# Designing a minibinder for a phosphomannose isomerase cupin domain

The target is the C-terminal cupin domain of a type II phosphomannose isomerase from Pseudomonadota.

Target: MANTYKRGDKDNRPWGTWEVLDAGDNFCVKRICVTPGNILSLQSHNFRSEHWIIVKGEAVVTLGEEKIVKKADESVYIPVKTKHRIQNDTKENMEFIEIQTGDNLDENDIIRYEDVYGRTK

Starting binder: MSEAEQEEFQRIAALLIELAHRVAVRAARGESERAHEEALEELRRQPNPRAAEVAPRVLPVLFRVFLERKRAQQ

The predicted pose of the binder on its target:
């Protein structure tokens, strides 16, 4: 298993920040902050599913072909191989907890379809 | 994804959120350790094995976030 996330991993990105708060062989828990007006890539994963719990602010979630508005204390399930994206259309920070589950949680298990920061592959 | 699978994950997420809020309330009464232990035990008893394994690891994260949110509103 390559590129296994470890507790304490973190990064600053143009759209905000992420930090790994806990991780094991088949799960990873991140706290992700998206600053006002920013949007993450439209992506999918072949080997993991994700659960998103909004903990601050309001998010517009793309899930497959649908867009869904989610508010604090609401959640979204993202099955494997499902296109998904989260964006913050508000003037306040948005934060969510992302729980990754799967037998292969490789950081490189990502297909990006749209990325305003030029990372499409 | 079936309606049943979506409903199961929604129920588990709602339970997790409710337990984290309940722990935060009891923590304000000086019962933090006991409240956490009771919430963790309830999550470990969930019939879905992935939920029983992972949800207990998410609870402390949500509790801390909810506590931070409450303090920021004051």

Every structure and outcome here reflects a computer prediction, not a laboratory measurement.

## Candidate 1

Problem: Binder Phe9 (helix 1) rests against target His51 and Tyr77. In helix 3, Arg50 touches target Thr101 and Glu68 pairs with target Arg31. Would Phe9Val/Arg50Pro/Glu68Met hurt binding?

Solution: Yes, it's predicted to hurt badly, so the starting binder remains the running best. No reliable complex emerges. Losing an aromatic ring and a salt bridge may both matter.

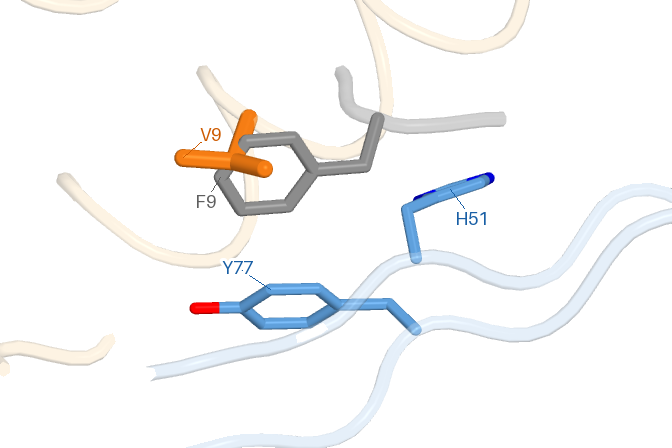
Phe9Val beside target His51 and Tyr77, with the old side chain gray, the new one orange and target residues blue. The close-ups each come from a single predicted structure, whose polar contacts are dashed; only those that persist from model to model count as bonds in the text.

## Candidate 2

Problem: In helix 3, Arg57 pairs with target Asp22 and touches Phe27, while Arg69 bonds to target Asp73 and the Val55 backbone. Does Phe9Pro/Arg57Tyr/Arg69Tyr damage the interface?

Solution: Yes, predicted binding suffers greatly. The binder shifts and Tyr69 hydrogen-bonds to target Arg31 and Glu95, but both salt bridges vanish. Proline may also distort helix 1.

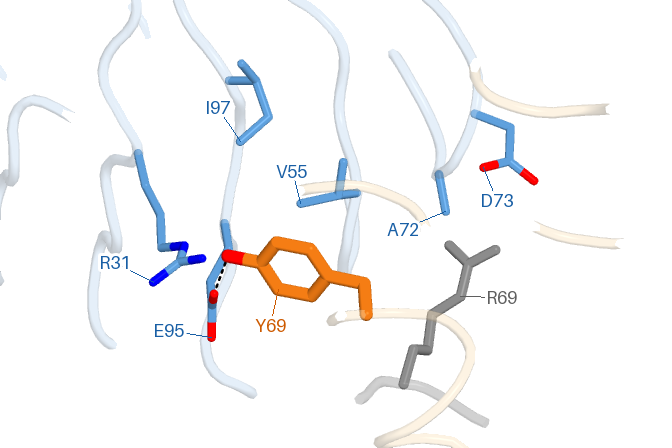
Arg69Tyr near target Arg31, Val55, Asp73 and Glu95.

## Candidate 3

Problem: Binder Gln10 (helix 1) has no stable target contact. Put plainly, does Gln10Arg help or harm?

Solution: It harms predicted binding severely. Arg10 only grazes target Tyr77, which leaves the drop unexplained.

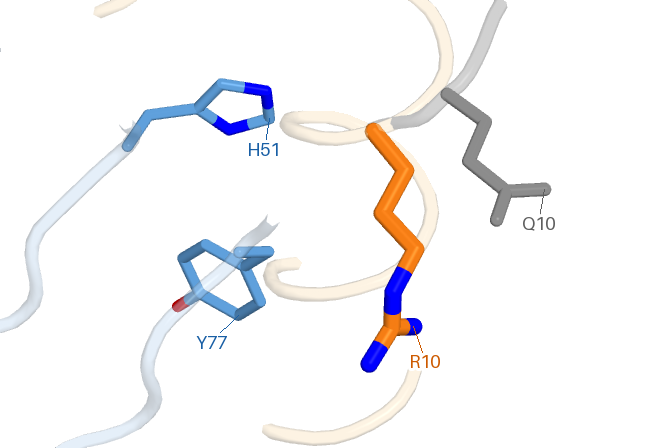
Gln10Arg near target His51 and Tyr77.

## Candidate 4

Problem: Ile17 (helix 1) touches target Ile53 and Asp73. In helix 3, Val54 meets target Phe27 and Thr101, and Val61 meets target Leu21, Val29 and Ile97. Weaker or stronger with Ile17Lys/Val54Ile/Val61Ile?

Solution: Much weaker, as modelled. Lys17 hydrogen-bonds to target Ser75 and the Asp73 backbone, but binder Phe9 loses its contacts and His21 its hydrogen bond. A charge beside hydrophobic target Ile53 may fit poorly.

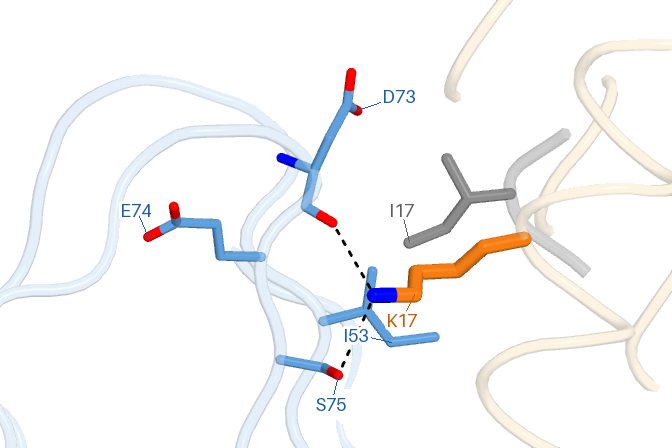
Ile17Lys near target Ile53, Asp73 and Ser75.

## Candidate 5

Problem: Ile17 lies against target Ile53, while Arg57 and Arg69 pair with target Asp22 and Asp73. Would Ile17Lys/Arg57Gly/Arg69Leu hurt binding?

Solution: Yes, a large loss is predicted, with no dependable placement. Neither replacement for arginine can form a salt bridge, and glycine may loosen helix 3.

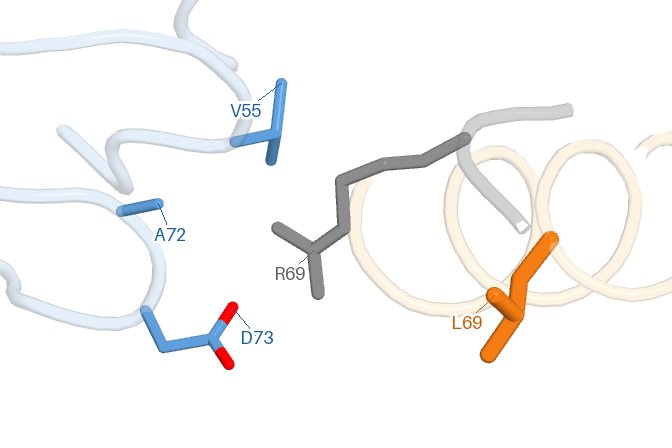
Arg69Leu, overlaid on the earlier pose, near target Val55 and Asp73.

## Candidate 6

Problem: Along helix 3, Val54 touches target Phe27, Val58 target Ile99, and Arg69 target Asp73. Does Val54Thr/Val58Thr/Arg69Leu damage the interface?

Solution: Yes, binding likely suffers heavily, and the docking is uncertain. Threonine resembles valine in shape, but its hydroxyl probably suits this greasy patch poorly.

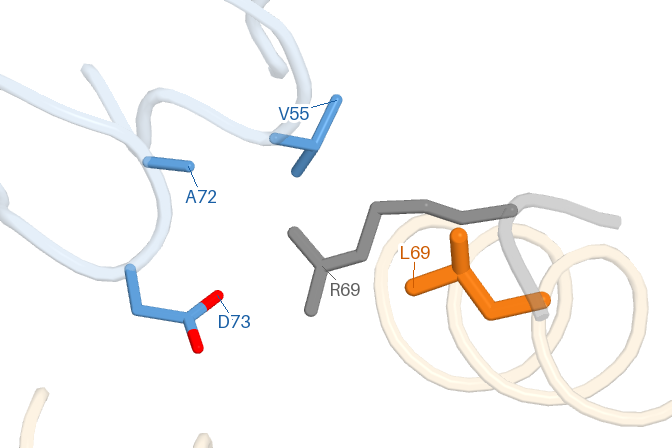
Arg69Leu, overlaid on the earlier pose, beside target Val55, Ala72 and Asp73.

## Candidate 7

Problem: Phe9 touches target His51 and Tyr77, Val54 target Phe27 and Thr101, and Glu68 target Arg31. Does Phe9Tyr/Val54Ile/Glu68Asp help or harm?

Solution: It harms predicted binding. Tyr9 keeps both partners, but Ile54 retains only target Phe27 and Asp68 loses the salt bridge, perhaps being too short.

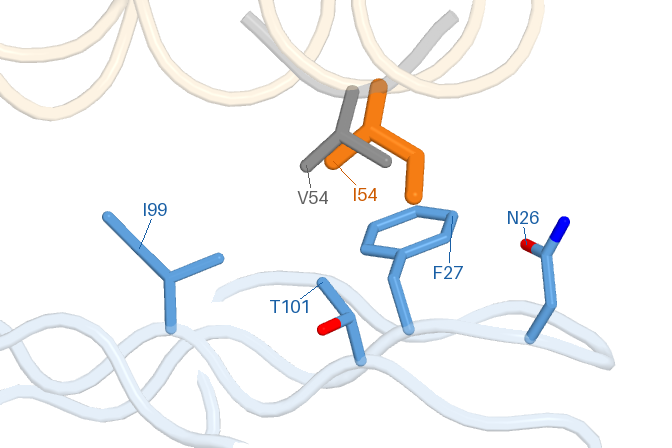
Val54Ile near target Asn26, Phe27, Ile99 and Thr101.

## Candidate 8

Problem: His21 (helix 1) leans on target Asp73 and hydrogen-bonds to it. Weaker or stronger with His21Ile?

Solution: Far weaker, by prediction. Ile21 only brushes target Asp73 and cannot hydrogen-bond through its side chain, suggesting that this polar link matters.

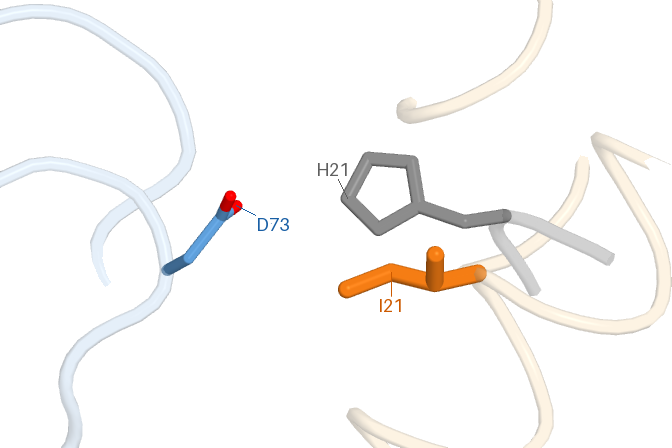
His21Ile beside target Asp73.

## Candidate 9

Problem: Phe9 sets its ring against target His51 and Tyr77. Would Phe9Asn hurt binding?

Solution: Yes, it's predicted to hurt. Asn9 reaches both partners, but a small polar amide probably covers their rings less well.

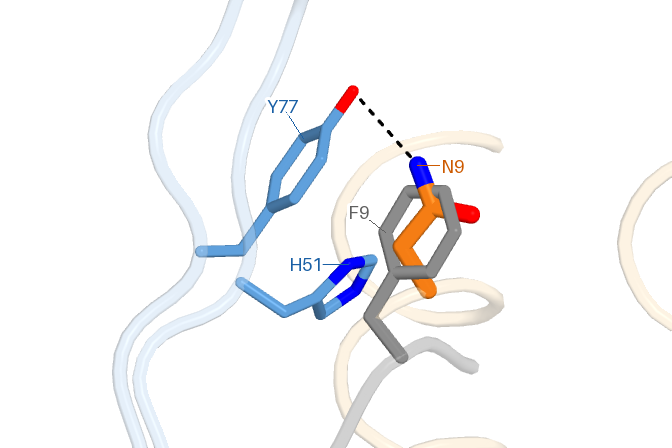
Phe9Asn beside target His51 and Tyr77.

## Candidate 10

Problem: Phe9 meets target His51 and Tyr77, Arg50 target Thr101, and Glu68 target Arg31. Does Phe9Asn/Arg50Lys/Glu68Ile damage the interface?

Solution: Yes, predicted binding suffers sharply, with no trustworthy complex. Phe9Asn alone costs less, so the other swaps probably add harm, perhaps through the lost salt bridge.

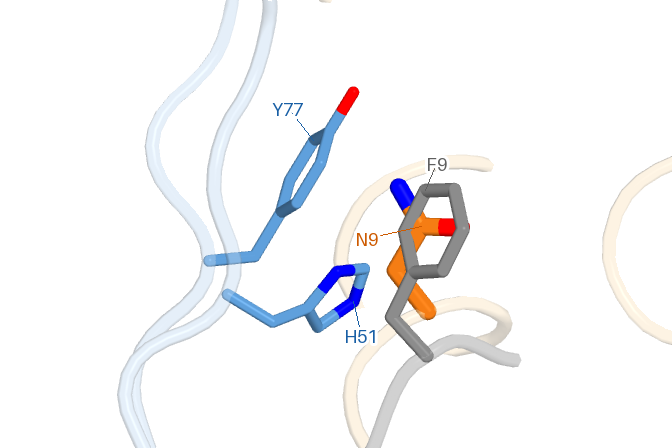
Phe9Asn near target His51 and Tyr77.

## Candidate 11

Problem: Along helix 1, Phe9 touches target Tyr77, Ile17 target Ile53, and His21 target Asp73. Does Phe9Tyr/Ile17Met/His21Phe help or harm?

Solution: It harms greatly in the prediction, leaving the binder's position unresolved. Like isoleucine, phenylalanine cannot replace His21's hydrogen bond, a plausible contributor.

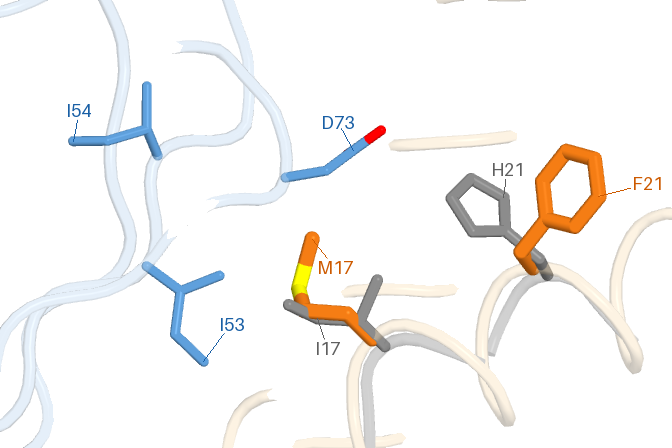
Ile17Met and His21Phe near target Ile53 and Asp73.

## Candidate 12

Problem: Phe9 contacts target His51 and Tyr77, Arg50 target Thr101, and Arg57 target Asp22 and Phe27. Weaker or stronger with Phe9Leu/Arg50Asn/Arg57Asn?

Solution: Much weaker, as computed, with no settled arrangement. Asparagine lacks the reach and charge to pair with target Asp22, though the blame may be shared.

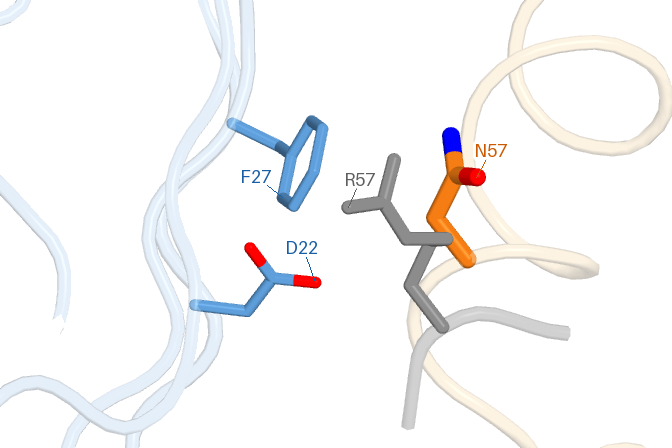
Arg57Asn near target Asp22 and Phe27.

## Candidate 13

Problem: His21 bonds to target Asp73, Glu53 (helix 3) skims target Asn26, and Val54 meets target Phe27 and Thr101. Would His21Ile/Glu53Arg/Val54Ile hurt binding?

Solution: Yes, it's predicted to hurt badly. Ile54 keeps both partners, Arg53 finds none consistently, and the hydrogen bond disappears. His21Ile, costly alone, could explain this.

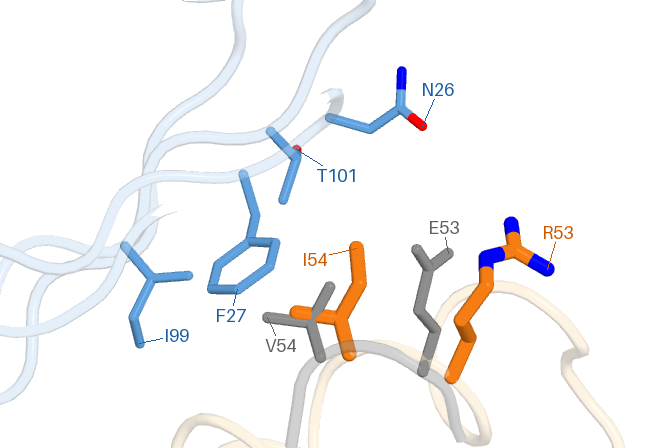
Val54Ile and Glu53Arg near target Asn26, Phe27 and Thr101.

## Candidate 14

Problem: Gln6 (helix 1) has no lasting target contact, Glu53 skims target Asn26, and Val54 meets target Phe27 and Thr101. Does Gln6Arg/Glu53Arg/Val54Ile damage the interface?

Solution: No, it likely benefits binding, and this becomes the running best. Arg6 grazes target Tyr77, which binder Glu5 now touches, while positions 53 and 54 keep their partners. These modest changes single out no swap, though sparing His21 probably helps explain the contrast with candidate 13.

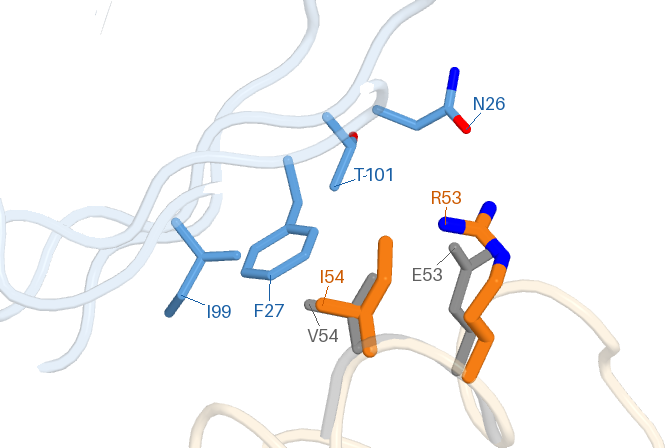
Val54Ile and Glu53Arg beside target Asn26, Phe27, Ile99 and Thr101.

## Candidate 15

Problem: In the running best, Ala13 (helix 1) just brushes target Ser75. Does Ala13Met help or harm?

Solution: It helps predicted binding and joins the running best. Met13 reaches target His51 and Ile99, its long nonpolar chain probably filling space that alanine leaves open. The binder shifts: Phe9 moves to target Thr101, Gln10 replaces Glu5 and Phe9 at target Tyr77, and Ile17 gains target His51.

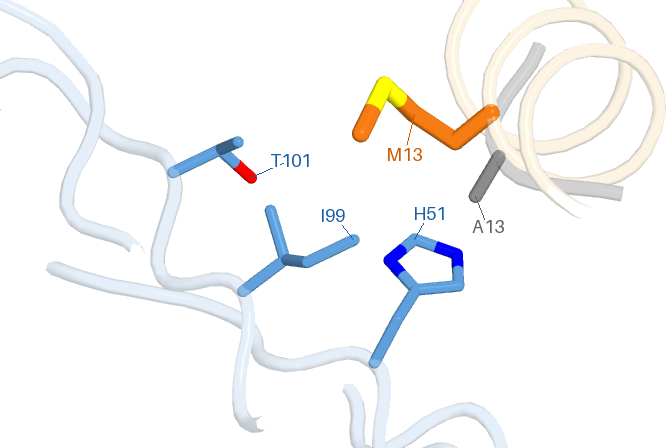
Ala13Met near target His51, Ile99 and Thr101, with the old binder overlaid on the new pose.

## Candidate 16

Problem: Gln10 touches target Tyr77, and Glu42 (helix 2) has no regular target partner. Arg69 now pairs with target Glu95, close to the like-charged Arg31 and Lys56. Weaker or stronger with Gln10Leu/Glu42Phe/Arg69Glu?

Solution: Far weaker, as modelled. Leu10 keeps its partner and Phe42 finds none. Glu69 pairs with target Arg31 but may be repelled by Glu95, and binder His21 loses its hydrogen bond to the target Asp73 backbone.

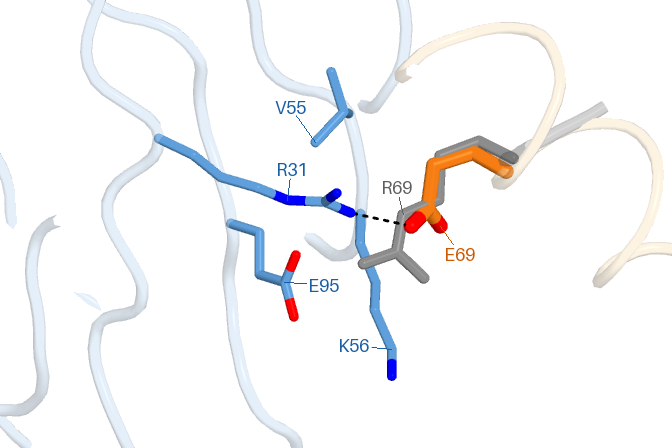
Arg69Glu among target Arg31, Val55, Lys56 and Glu95.

## Candidate 17

Problem: Arg53 now hydrogen-bonds to target Asn26, Arg57 engages target Asp22, Ala23 and Phe27, and Val61 touches target Leu21 and Val29. Would Arg53Ser/Arg57His/Val61Ala hurt binding?

Solution: Yes, a steep decline is predicted. Ser53 loses the hydrogen bond, His57 retains only target Phe27, and Ala61 keeps both partners. The shorter chains probably cannot sustain the arginines' polar links.

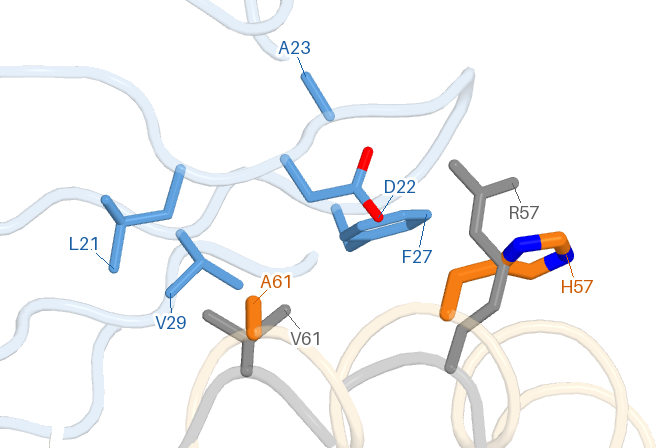
Arg57His and Val61Ala near target Leu21, Asp22, Phe27 and Val29.

## Candidate 18

Problem: Gln10 meets target Tyr77, Arg53 target Asn26, and Val61 target Leu21 and Val29. Does Gln10Glu/Arg53Lys/Val61Ile damage the interface?

Solution: Yes, binding likely suffers greatly. Glu10 and Ile61 keep their partners, but Lys53 loses the hydrogen bond and binder Arg50 its salt bridge to target Asp103. Even conservative swaps may unsettle this fit.

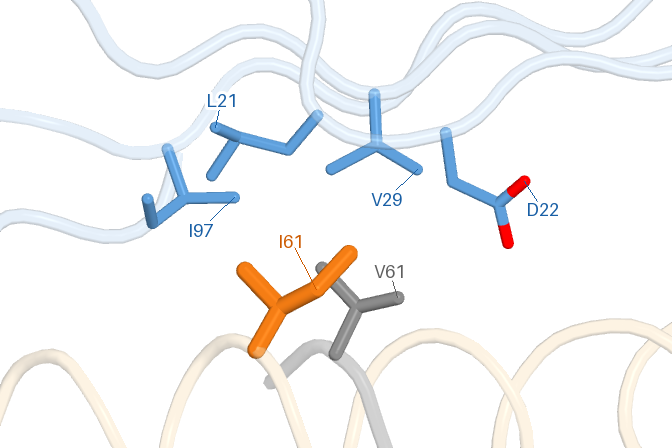
Val61Ile near target Leu21, Val29 and Ile97.

## Candidate 19

Problem: Val25 (helix 1) makes no consistent target contact. Does Val25Leu help or harm?

Solution: Neither, really, by prediction, so the running best stands. Leu25 also stays clear of the target, probably explaining the tolerance, although binder Lys70 loses its salt bridge to target Asp73.

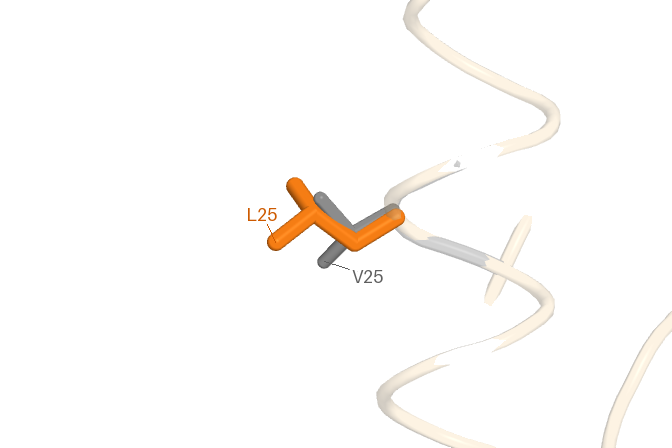
Val25Leu, with no target residue close enough to draw.

## What this target wants

The overall best is candidate 15, carrying Gln6Arg/Ala13Met/Glu53Arg/Val54Ile. Its interface is confidently modelled, and it is predicted to bind far better than the starting binder.

Final binder: MSEAEREEFQRIMALLIELAHRVAVRAARGESERAHEEALEELRRQPNPRAARIAPRVLPVLFRVFLERKRAQQ

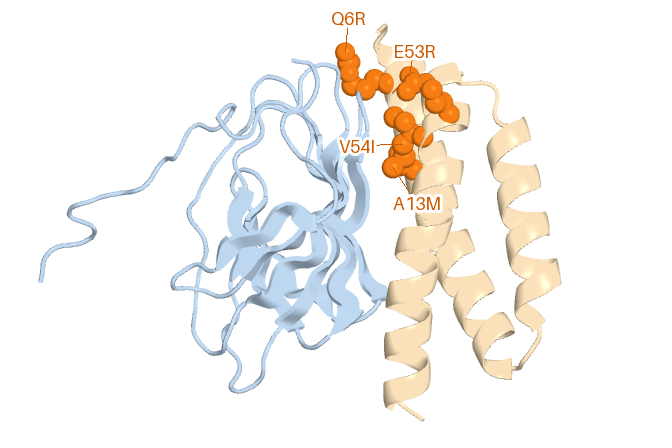
The final complex, with the target pale blue, the binder pale orange and the changed side chains as orange spheres.

The predictions favor hydrophobic side chains from two helices against the target's strands. From helix 1, Met13 and Ile17 cover target His51, Ile53 and Ile99, with Phe9 on target Thr101. From helix 3, Ile54, Val58, Val61, Leu62, Val65 and Phe66 span the patch that includes target Leu21, Phe27, Val29, Val55 and Ile97.

Around this core, they favor polar partners with enough reach: His21 for target Asp73, Glu68 for target Arg31, and arginines at 50, 53, 57 and 69 for target Asp103, Asn26, Asp22 and Glu95 respectively.

Single swaps argue against isoleucine at binder position 21, asparagine at 9 and arginine at 10. Combined swaps suggest, less certainly, avoiding prolines in the helices, polar groups in the core, and shortened or neutralized salt-bridge partners.